Side-chain swaps in a minibinder against molybdenum cofactor biosynthesis protein B

A binder for this site on bacterial molybdenum cofactor biosynthesis protein B had to match three kinds of chemistry: a strand with exposed backbone and nonpolar side chains, helices bearing both positive and negative charges, and a largely polar loop. Covering such a surface strips water from polar groups, which then need new partners.

Target sequence: MKYTAAIVTVSDKGSVGQREDKSGPALRKMIEDSYDVREMVIVPDEIDIIARTIADLIDTKAIDLVVTTGGTGVAKRDVTPEATKAVLEKELPGFGELMRMESYKITPAAIISRGLCGIRKESIVINLPGSPKAATECLGFVLSALPHTLEKLKGDMSDCGSQ

Starting binder, a helical design of 84 residues: MSREELEEELEEAAAVLRRRLEYFIEKGKGDSDALWELRMAFNEVRNVAWELAGGDSEEAERIVERAMRAAGISKEELRRALLQ

Here is the predicted structure of the unmutated complex.
Amino acid sequence: MKYTAAIVTVSDKGSVGQREDKSGPALRKMIEDSYDVREMVIVPDEIDIIARTIADLIDTKAIDLVVTTGGTGVAKRDVTPEATKAVLEKELPGFGELMRMESYKITPAAIISRGLCGIRKESIVINLPGSPKAATECLGFVLSALPHTLEKLKGDMSDCGSQ
Amino acid sequence: MSREELEEELEEAAAVLRRRLEYFIEKGKGDSDALWELRMAFNEVRNVAWELAGGDSEEAERIVERAMRAAGISKEELRRALLQ
Repeated sequence: MKYTAAIVTVSDKGSVGQREDKSGPALRKMIEDSYDVREMVIVPDEIDIIARTIADLIDTKAIDLVVTTGGTGVAKRDVTPEATKAVLEKELPGFGELMRMESYKITPAAIISRGLCGIRKESIVINLPGSPKAATECLGFVLSALPHTLEKLKGDMSDCGSQ
Repeated sequence: MSREELEEELEEAAAVLRRRLEYFIEKGKGDSDALWELRMAFNEVRNVAWELAGGDSEEAERIVERAMRAAGISKEELRRALLQ
């Protein structure tokens, strides 16, 4: 049985239908063989709306993996990390560290990204950059660690002894 | 889910979107819950359209526009509401 996933695109223009979302579909295509992608949502760059959306996906819809794309830079309206932090119970700083370090090998601009990864209840939230290329690259660096992380988070002791 | 079931879901999602838009315009301006529900209804139409399009983003947009037109949803009115 697959873990469930949701993809949240943070885009002011996308949220009102003025821009085609190319990042959400790219991320879905990347993970849909391994995850049951149940939700794709486009929301504006508003801290309260982003936070509410993430919390609703986890608390009400029981989504195991929430990935966001967009809003991780240094622009005034880039607030995804702040919105995410407001609803996380624990941070997993190694994920963000790896994504930035690996992305730095591709471009020095990667160091500007403020994306977080963390835990709410029994679910993982990962912030990804906004462009389809950067988002899929970043997720790719950490994707192999996610199943085991979810197993540990949900208390599946049968797999711990083999690792 | 079958194609026929997805077409029914699309019609239902568009009907919900129309009702949420009408509510927002009539009584829901300044109500953050009403705006949030409107956004989620729009996203549901996009989700179903994406499934019908088999993952083709351009076709999904055409399906969304078709569904909104069939449900009597003004694209401009929706955009203005979502910008509130």

All structures and outcomes here came from computational prediction, and none was measured in an experiment. Each mutant was made from, and compared with, the best design so far, and every swap was in the binder.

With p.Asn43Gly, predicted affinity fell sharply. Asn43, in the binder's second helix, had rested against target Val41 and Ile42 and hydrogen-bonded to the Ile42 backbone. The mutant could not be placed reliably on the target. Glycine has no side chain to reach the strand and also tends to destabilize helices, and either effect may have contributed.

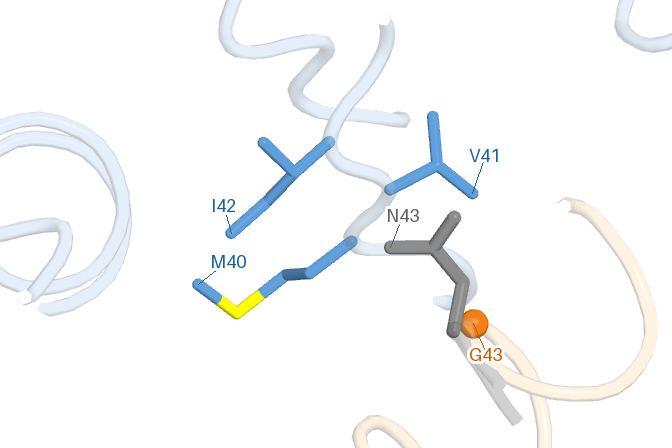
The p.Asn43Gly swap beside target Met40, Val41 and Ile42, with the old side chain in gray, the new residue in orange and the target's residues in blue. Throughout, dashed lines are the polar contacts of just the one model drawn; the text counts only contacts that most of the models share.

The mutant combining p.Glu11Arg, p.Trp50Tyr and p.Glu58Ser was a better predicted binder. Position 11, in the first helix, made no lasting target contact in either form. Binder Trp50 had lain against target Pro25 and Arg28, whereas tyrosine met Pro25 and Met40. In the third helix, Glu58 had only grazed target Glu20, while serine hydrogen-bonded to it through both backbone and side chain. Replacing an acid near another acid plausibly helped, but no swap was isolated. All three were carried forward.

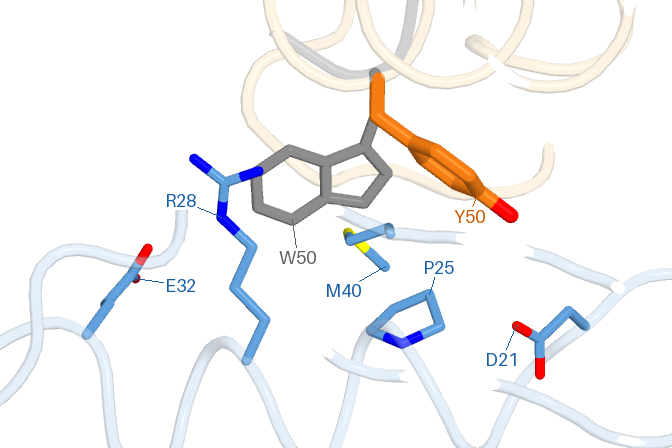
The p.Trp50Tyr swap with target Pro25, Arg28 and Met40.

Together, p.Trp36Met, p.Phe42Thr and p.Asn43Phe produced a large predicted loss. Along the binder's second helix, Trp36 had covered target Arg52 and Asp56, Phe42 had covered target Val16 and Gly17, and Asn43 had bonded to the strand. No dependable arrangement of the complex emerged. Two aromatic rings and a hydrogen-bonding amide were replaced at once, so the loss could not be apportioned.

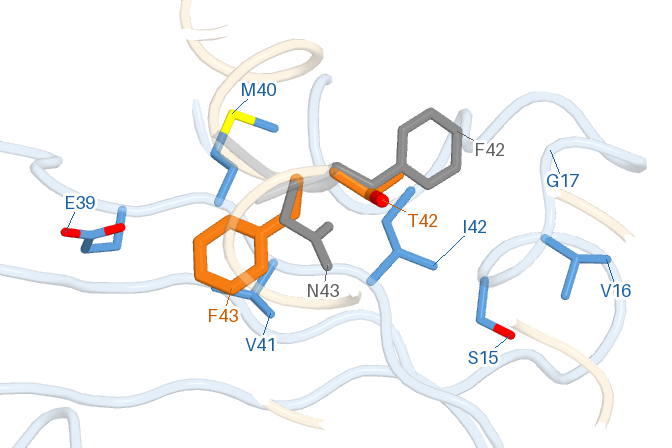
The p.Asn43Phe and p.Phe42Thr swaps, laid onto the earlier design's pose, near target Val16, Gly17, Val41 and Ile42.

Computed binding stayed about level with p.Ser32Arg. Serine, in the second helix, had scarcely reached target Arg52, and arginine formed a salt bridge with target Asp48. An exposed ion pair may do little more than repay the cost of shedding water. The swap was not kept.

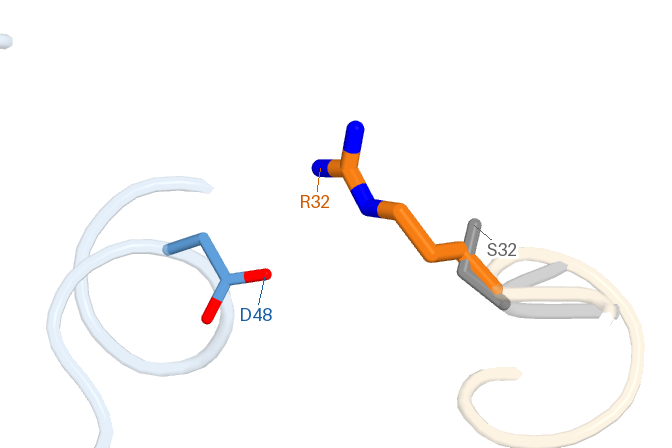
The p.Ser32Arg swap and target Asp48.

The p.Ser57Arg mutant ranked far worse. Ser57, in the third helix, had sat against target Glu20 and hydrogen-bonded to it. Arginine formed a salt bridge with that glutamate and spread onto target Lys22 and Pro25. The added contacts did not pay, perhaps because this position suited a small residue, or because the new positive charge approached the lysine.

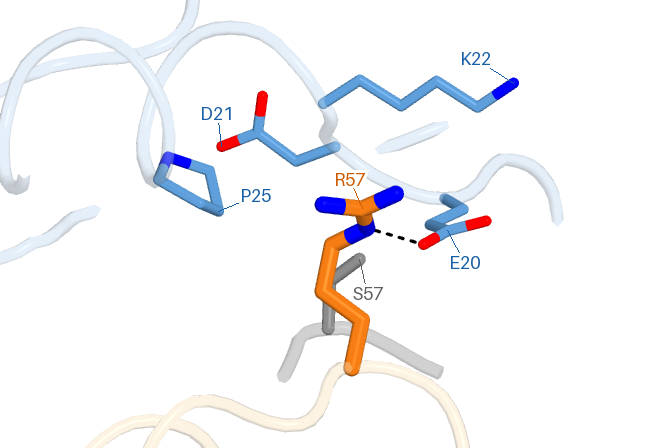
The p.Ser57Arg swap among target Glu20, Asp21, Lys22 and Pro25.

After p.Glu51Asp, predicted affinity was essentially unchanged. Both acids formed a salt bridge from the second helix to target Arg28, whose flexible side chain could presumably accommodate the shorter partner. Glutamate was retained.

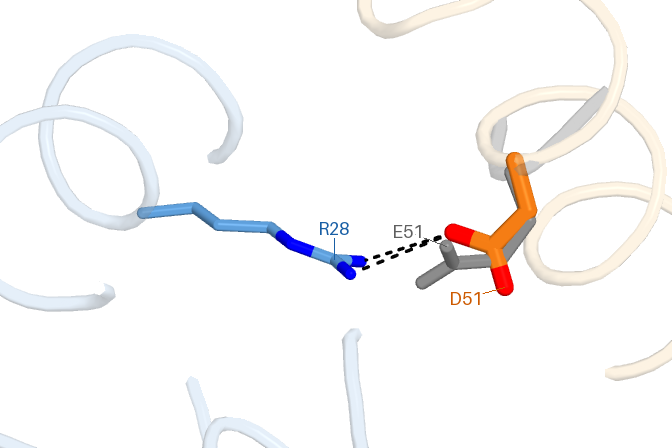
The p.Glu51Asp swap and target Arg28.

A mutant carrying p.Asp33Glu, p.Glu51Gln and p.Ser58Arg ranked about the same and was set aside. Binder Glu33 preserved a salt bridge to target Arg52, but Gln51 lost the bridge to target Arg28, and Arg58 lost the hydrogen bonds to target Glu20. Binder Trp36 exchanged target Asp56 for Thr53, and some packing along the strand disappeared. Unless the swaps offset one another, the polar contacts at positions 51 and 58 were dispensable.

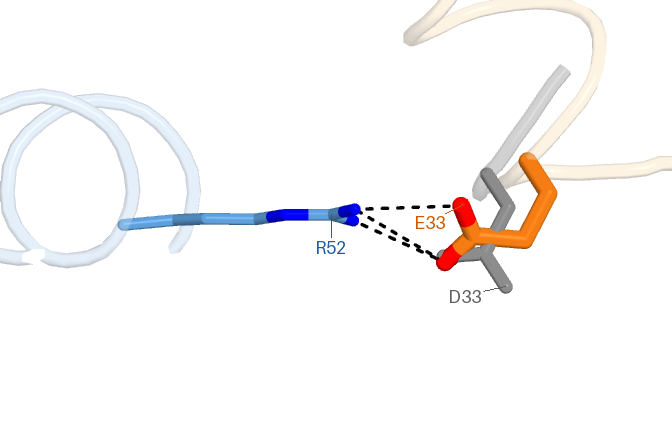
The p.Asp33Glu swap and target Arg52.

Computed binding went down with p.Asn47Asp. Asn47, one helical turn from binder Asn43, had touched target Met40 and hydrogen-bonded to its backbone. Aspartate instead paired with target Arg28 and lay near the like-charged target Glu39. The two side chains are similar in size, so the missing amide donor and the charge repulsion were the likely causes.

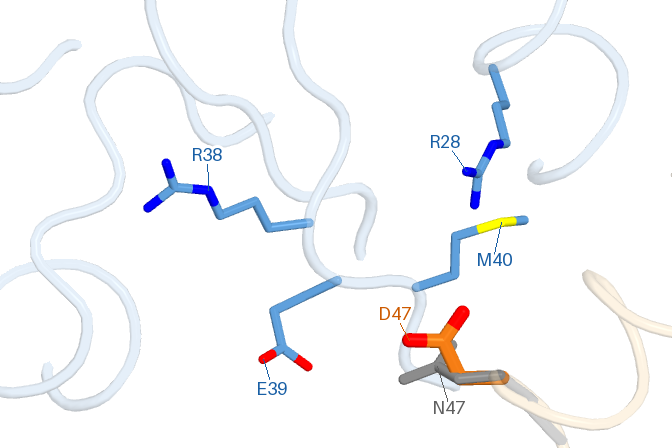
The p.Asn47Asp swap with target Arg28, Glu39 and Met40.

Combining p.Phe42Tyr, p.Glu51Tyr and p.Glu61Asn gave a poorer predicted binder. Binder Tyr42 kept target Val16 but lost Gly17. Binder Tyr51 replaced the salt bridge to target Arg28 with packing and hydrogen-bonded to the backbone of target Val37. In the third helix, Asn61 largely withdrew from target Glu20, while binder Asn47 stopped packing against target Met40. These losses may have outweighed the new bond, though no single swap could be blamed.

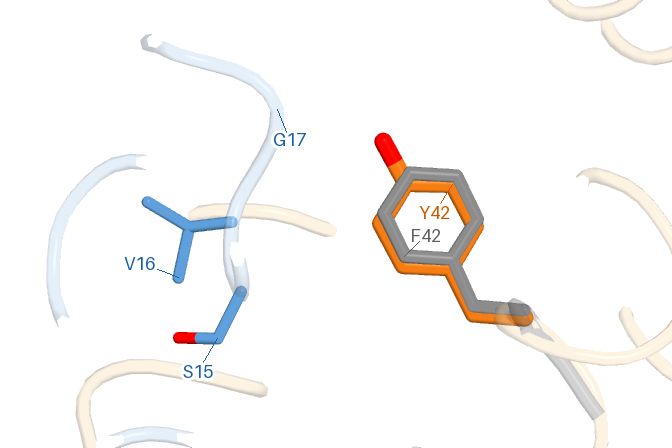
The p.Phe42Tyr swap beside target Ser15, Val16 and Gly17.

With p.Phe42Val, p.Asn47Met and p.Ser57His, predicted affinity fell steeply. The original residues had engaged target Val16 and Gly17, Met40, and Glu20, respectively, and the mutant's placement was too uncertain to assign new contacts. The result agreed with the single swaps at binder positions 47 and 57 but left the effect of valine unknown.

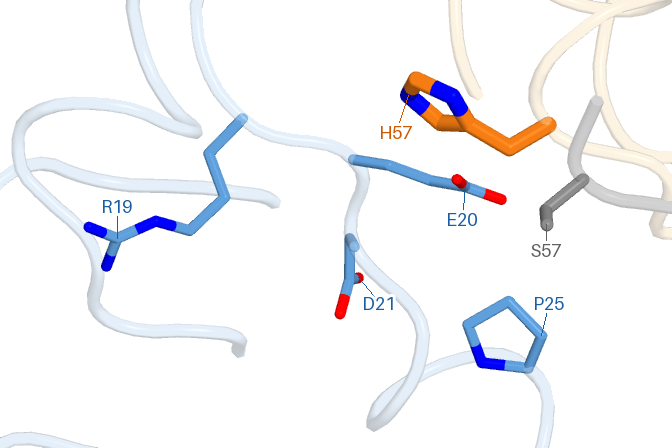
The p.Ser57His swap near target Arg19, Glu20, Asp21 and Pro25.

The p.Arg39His swap brought a predicted gain. Arg39, in the second helix, had leaned on target Pro44 and Ile49, whereas histidine touched only Pro44. Binder Leu35 and Trp36 now reached Ile49, and Trp36 hydrogen-bonded to target Thr53, although binder Arg46 lost its bond to the backbone of target Gly14. The compact ring may have made room for nonpolar neighbours better suited to isoleucine. This mutant became the best design so far.

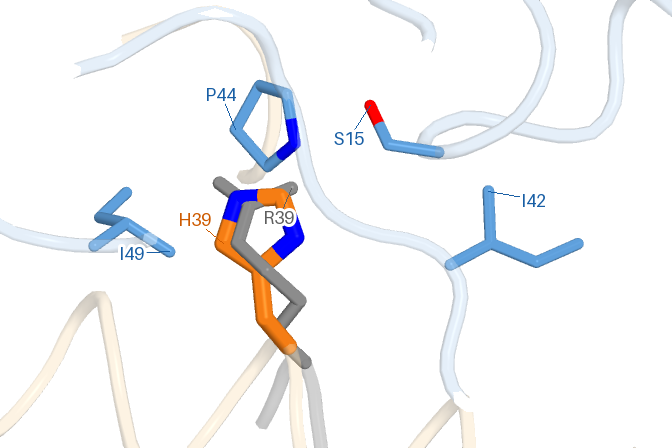
The p.Arg39His swap with target Ser15, Ile42, Pro44 and Ile49.

The mutant with p.Asp33Gln, p.Trp36Glu and p.Ser57Val ranked far worse. Binder Gln33 lost the salt bridge to target Arg52. Binder Glu36 supplied another but gave up tryptophan's broad contact with target Ile49, Arg52, Thr53 and Asp56. Binder Val57 kept target Glu20 and added Pro25, and binder His39 reached target Ser15. An ion pair probably could not replace the indole surface, although the branched valine might also have hurt.

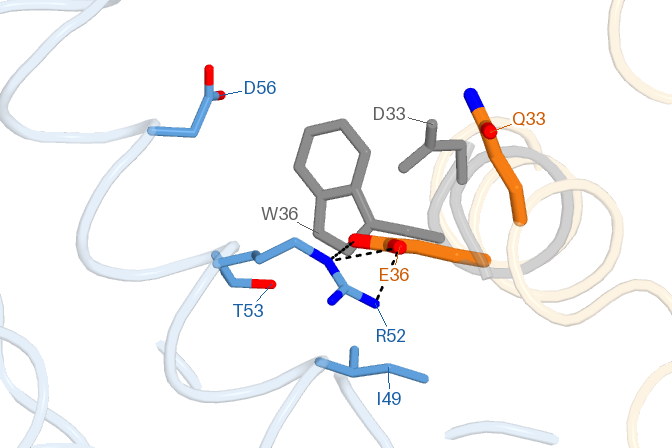
The p.Trp36Glu and p.Asp33Gln swaps facing target Ile49, Arg52, Thr53 and Asp56.

When p.Asp33Gln and p.Trp36Glu came with p.Leu83Trp, computed binding went down sharply. The salt bridge to target Arg52 again moved from binder position 33 to 36, and binder Leu35 lost target Ile49. In the fourth helix, Trp83 kept target Val16 and added Gln18, while binder Arg79 bonded to the backbone of target Gly17. Two large losses with the same pair of swaps implicated that pair, without separating its members.

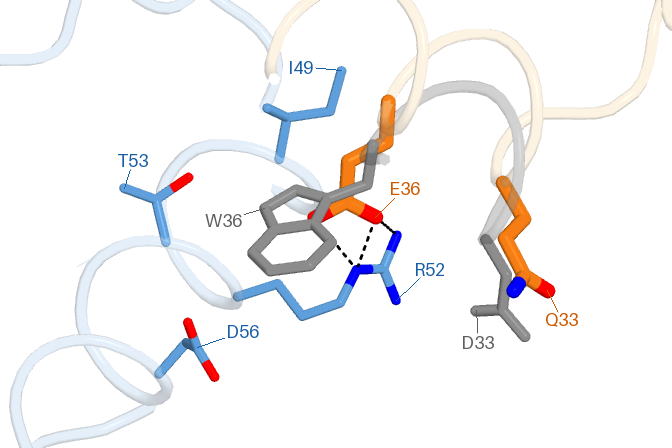
Target Ile49, Arg52, Thr53 and Asp56 around the p.Trp36Glu and p.Asp33Gln swaps.

The set p.Trp36Val, p.Arg46Leu and p.Leu82His made a much poorer predicted binder. Binder Trp36 had spanned the target helix around Arg52, binder Arg46 had lain on target Ile42, and binder Leu82 on target Val16. The mutant yielded no trustworthy complex. Valine was probably too small to stand in for tryptophan, but three patches had been disturbed together.

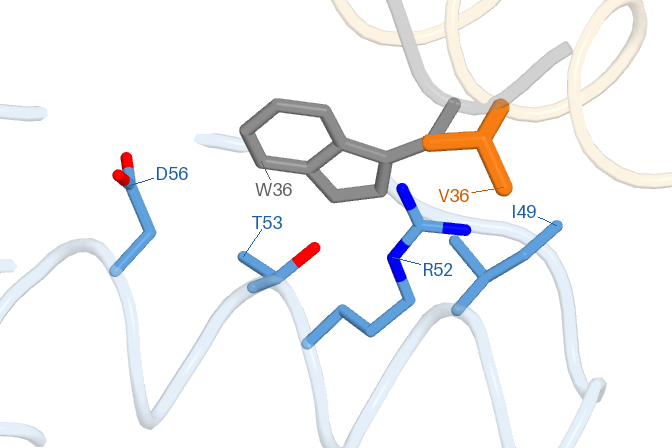
The p.Trp36Val swap with target Ile49, Arg52, Thr53 and Asp56.

Predicted affinity held steady with p.Ser32Asp, which was not kept. Serine had brushed target Asp48 and Arg52, and aspartate placed a like charge near Asp48, while binder Arg46 regained its bond to target Gly14. Since neither charge at position 32 mattered much alone, water may have screened this spot.

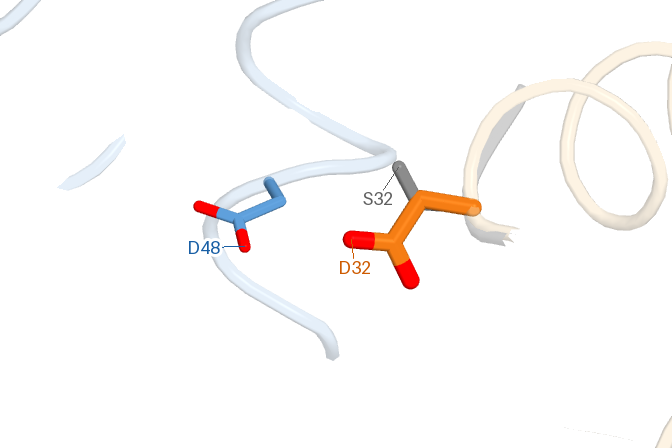
The p.Ser32Asp swap and target Asp48.

The p.Tyr50His mutant ranked about level with the best design so far. Tyrosine had covered target Pro25, Arg28 and Met40, whereas histidine only skimmed Arg28, and binder Glu51 lost its salt bridge to that arginine. These contacts apparently contributed little. Tyrosine stayed.

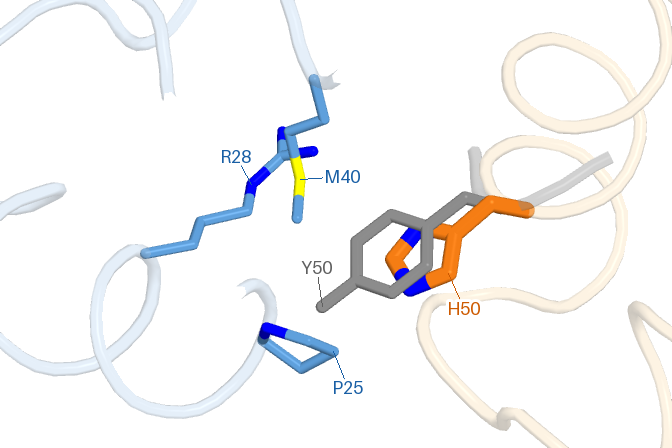
The p.Tyr50His swap beside target Pro25, Arg28 and Met40.

The reversion p.Tyr50Trp left computed binding about the same and was not adopted. Tryptophan touched target Arg28 and Met40 but not Pro25. Binder Arg46 recovered its bond to target Gly14, and binder Ser57 lost its packing against target Glu20. Tyrosine thus had no evident advantage in this background, which cast doubt on its part in the earlier predicted gain.

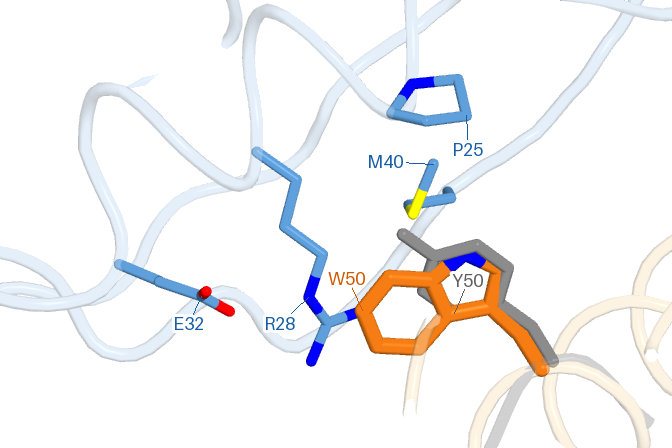
The p.Tyr50Trp swap with target Pro25, Arg28, Glu32 and Met40.

With p.Ser32Arg, p.Ser74Asp and p.Leu83Arg, predicted affinity rose, and all three were kept. Binder Arg32 paired with target Asp48, while loop position 74 had no persistent target contact before or after. Binder Arg83 preserved leucine's contact with target Val16 and added a hydrogen bond to Gln18, as arginine's aliphatic stem and polar tip allow. Binder Arg79 gained bonds to the backbone of target Val16 and Gly17, and binder Arg46 to that of target Gly14. Because p.Ser32Arg alone had been neutral in an earlier background, the fourth-helix network was a plausible but unproven explanation.

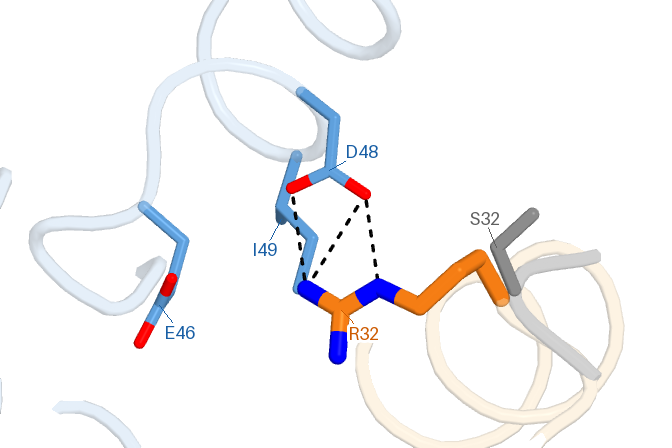
The p.Ser32Arg swap near target Glu46, Asp48 and Ile49.

That mutant was the best overall and a far better predicted binder than the start. It carried p.Glu11Arg, p.Ser32Arg, p.Arg39His, p.Trp50Tyr, p.Glu58Ser, p.Ser74Asp and p.Leu83Arg, and its interface was predicted with confidence.

Final sequence: MSREELEEELREAAAVLRRRLEYFIEKGKGDRDALWELHMAFNEVRNVAYELAGGDSSEAERIVERAMRAAGIDKEELRRALRQ

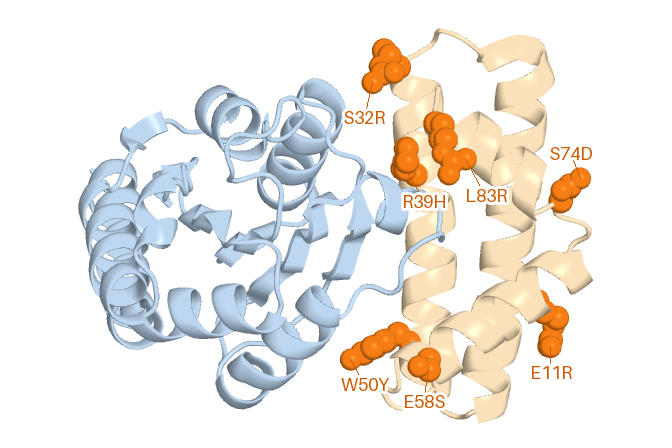
The whole final complex, with the target in pale blue, the binder in pale orange and the side chains that differ from the start as orange spheres.

Overall, the predictions favored a second helix presenting neutral amides, Asn43 and Asn47, to the backbone of target Ile42 and Met40. They also favored compact histidine over arginine at binder position 39, beside target Pro44, and a small serine at 57, against target Glu20. Single swaps supported each of these choices. Combined swaps suggested keeping binder Trp36 across the target helix from Ile49 to Asp56, an acid at 33 for target Arg52, Phe42 over target Val16 and Gly17, and arginines at 79 and 83 for hydrogen bonds to target Val16 through Gln18. Binder positions 32, 50 and 51 tolerated some variation. The predictions disfavored removing either amide, adding an acid near target Glu39, enlarging binder residue 57, or trading the tryptophan's broad surface for a salt bridge.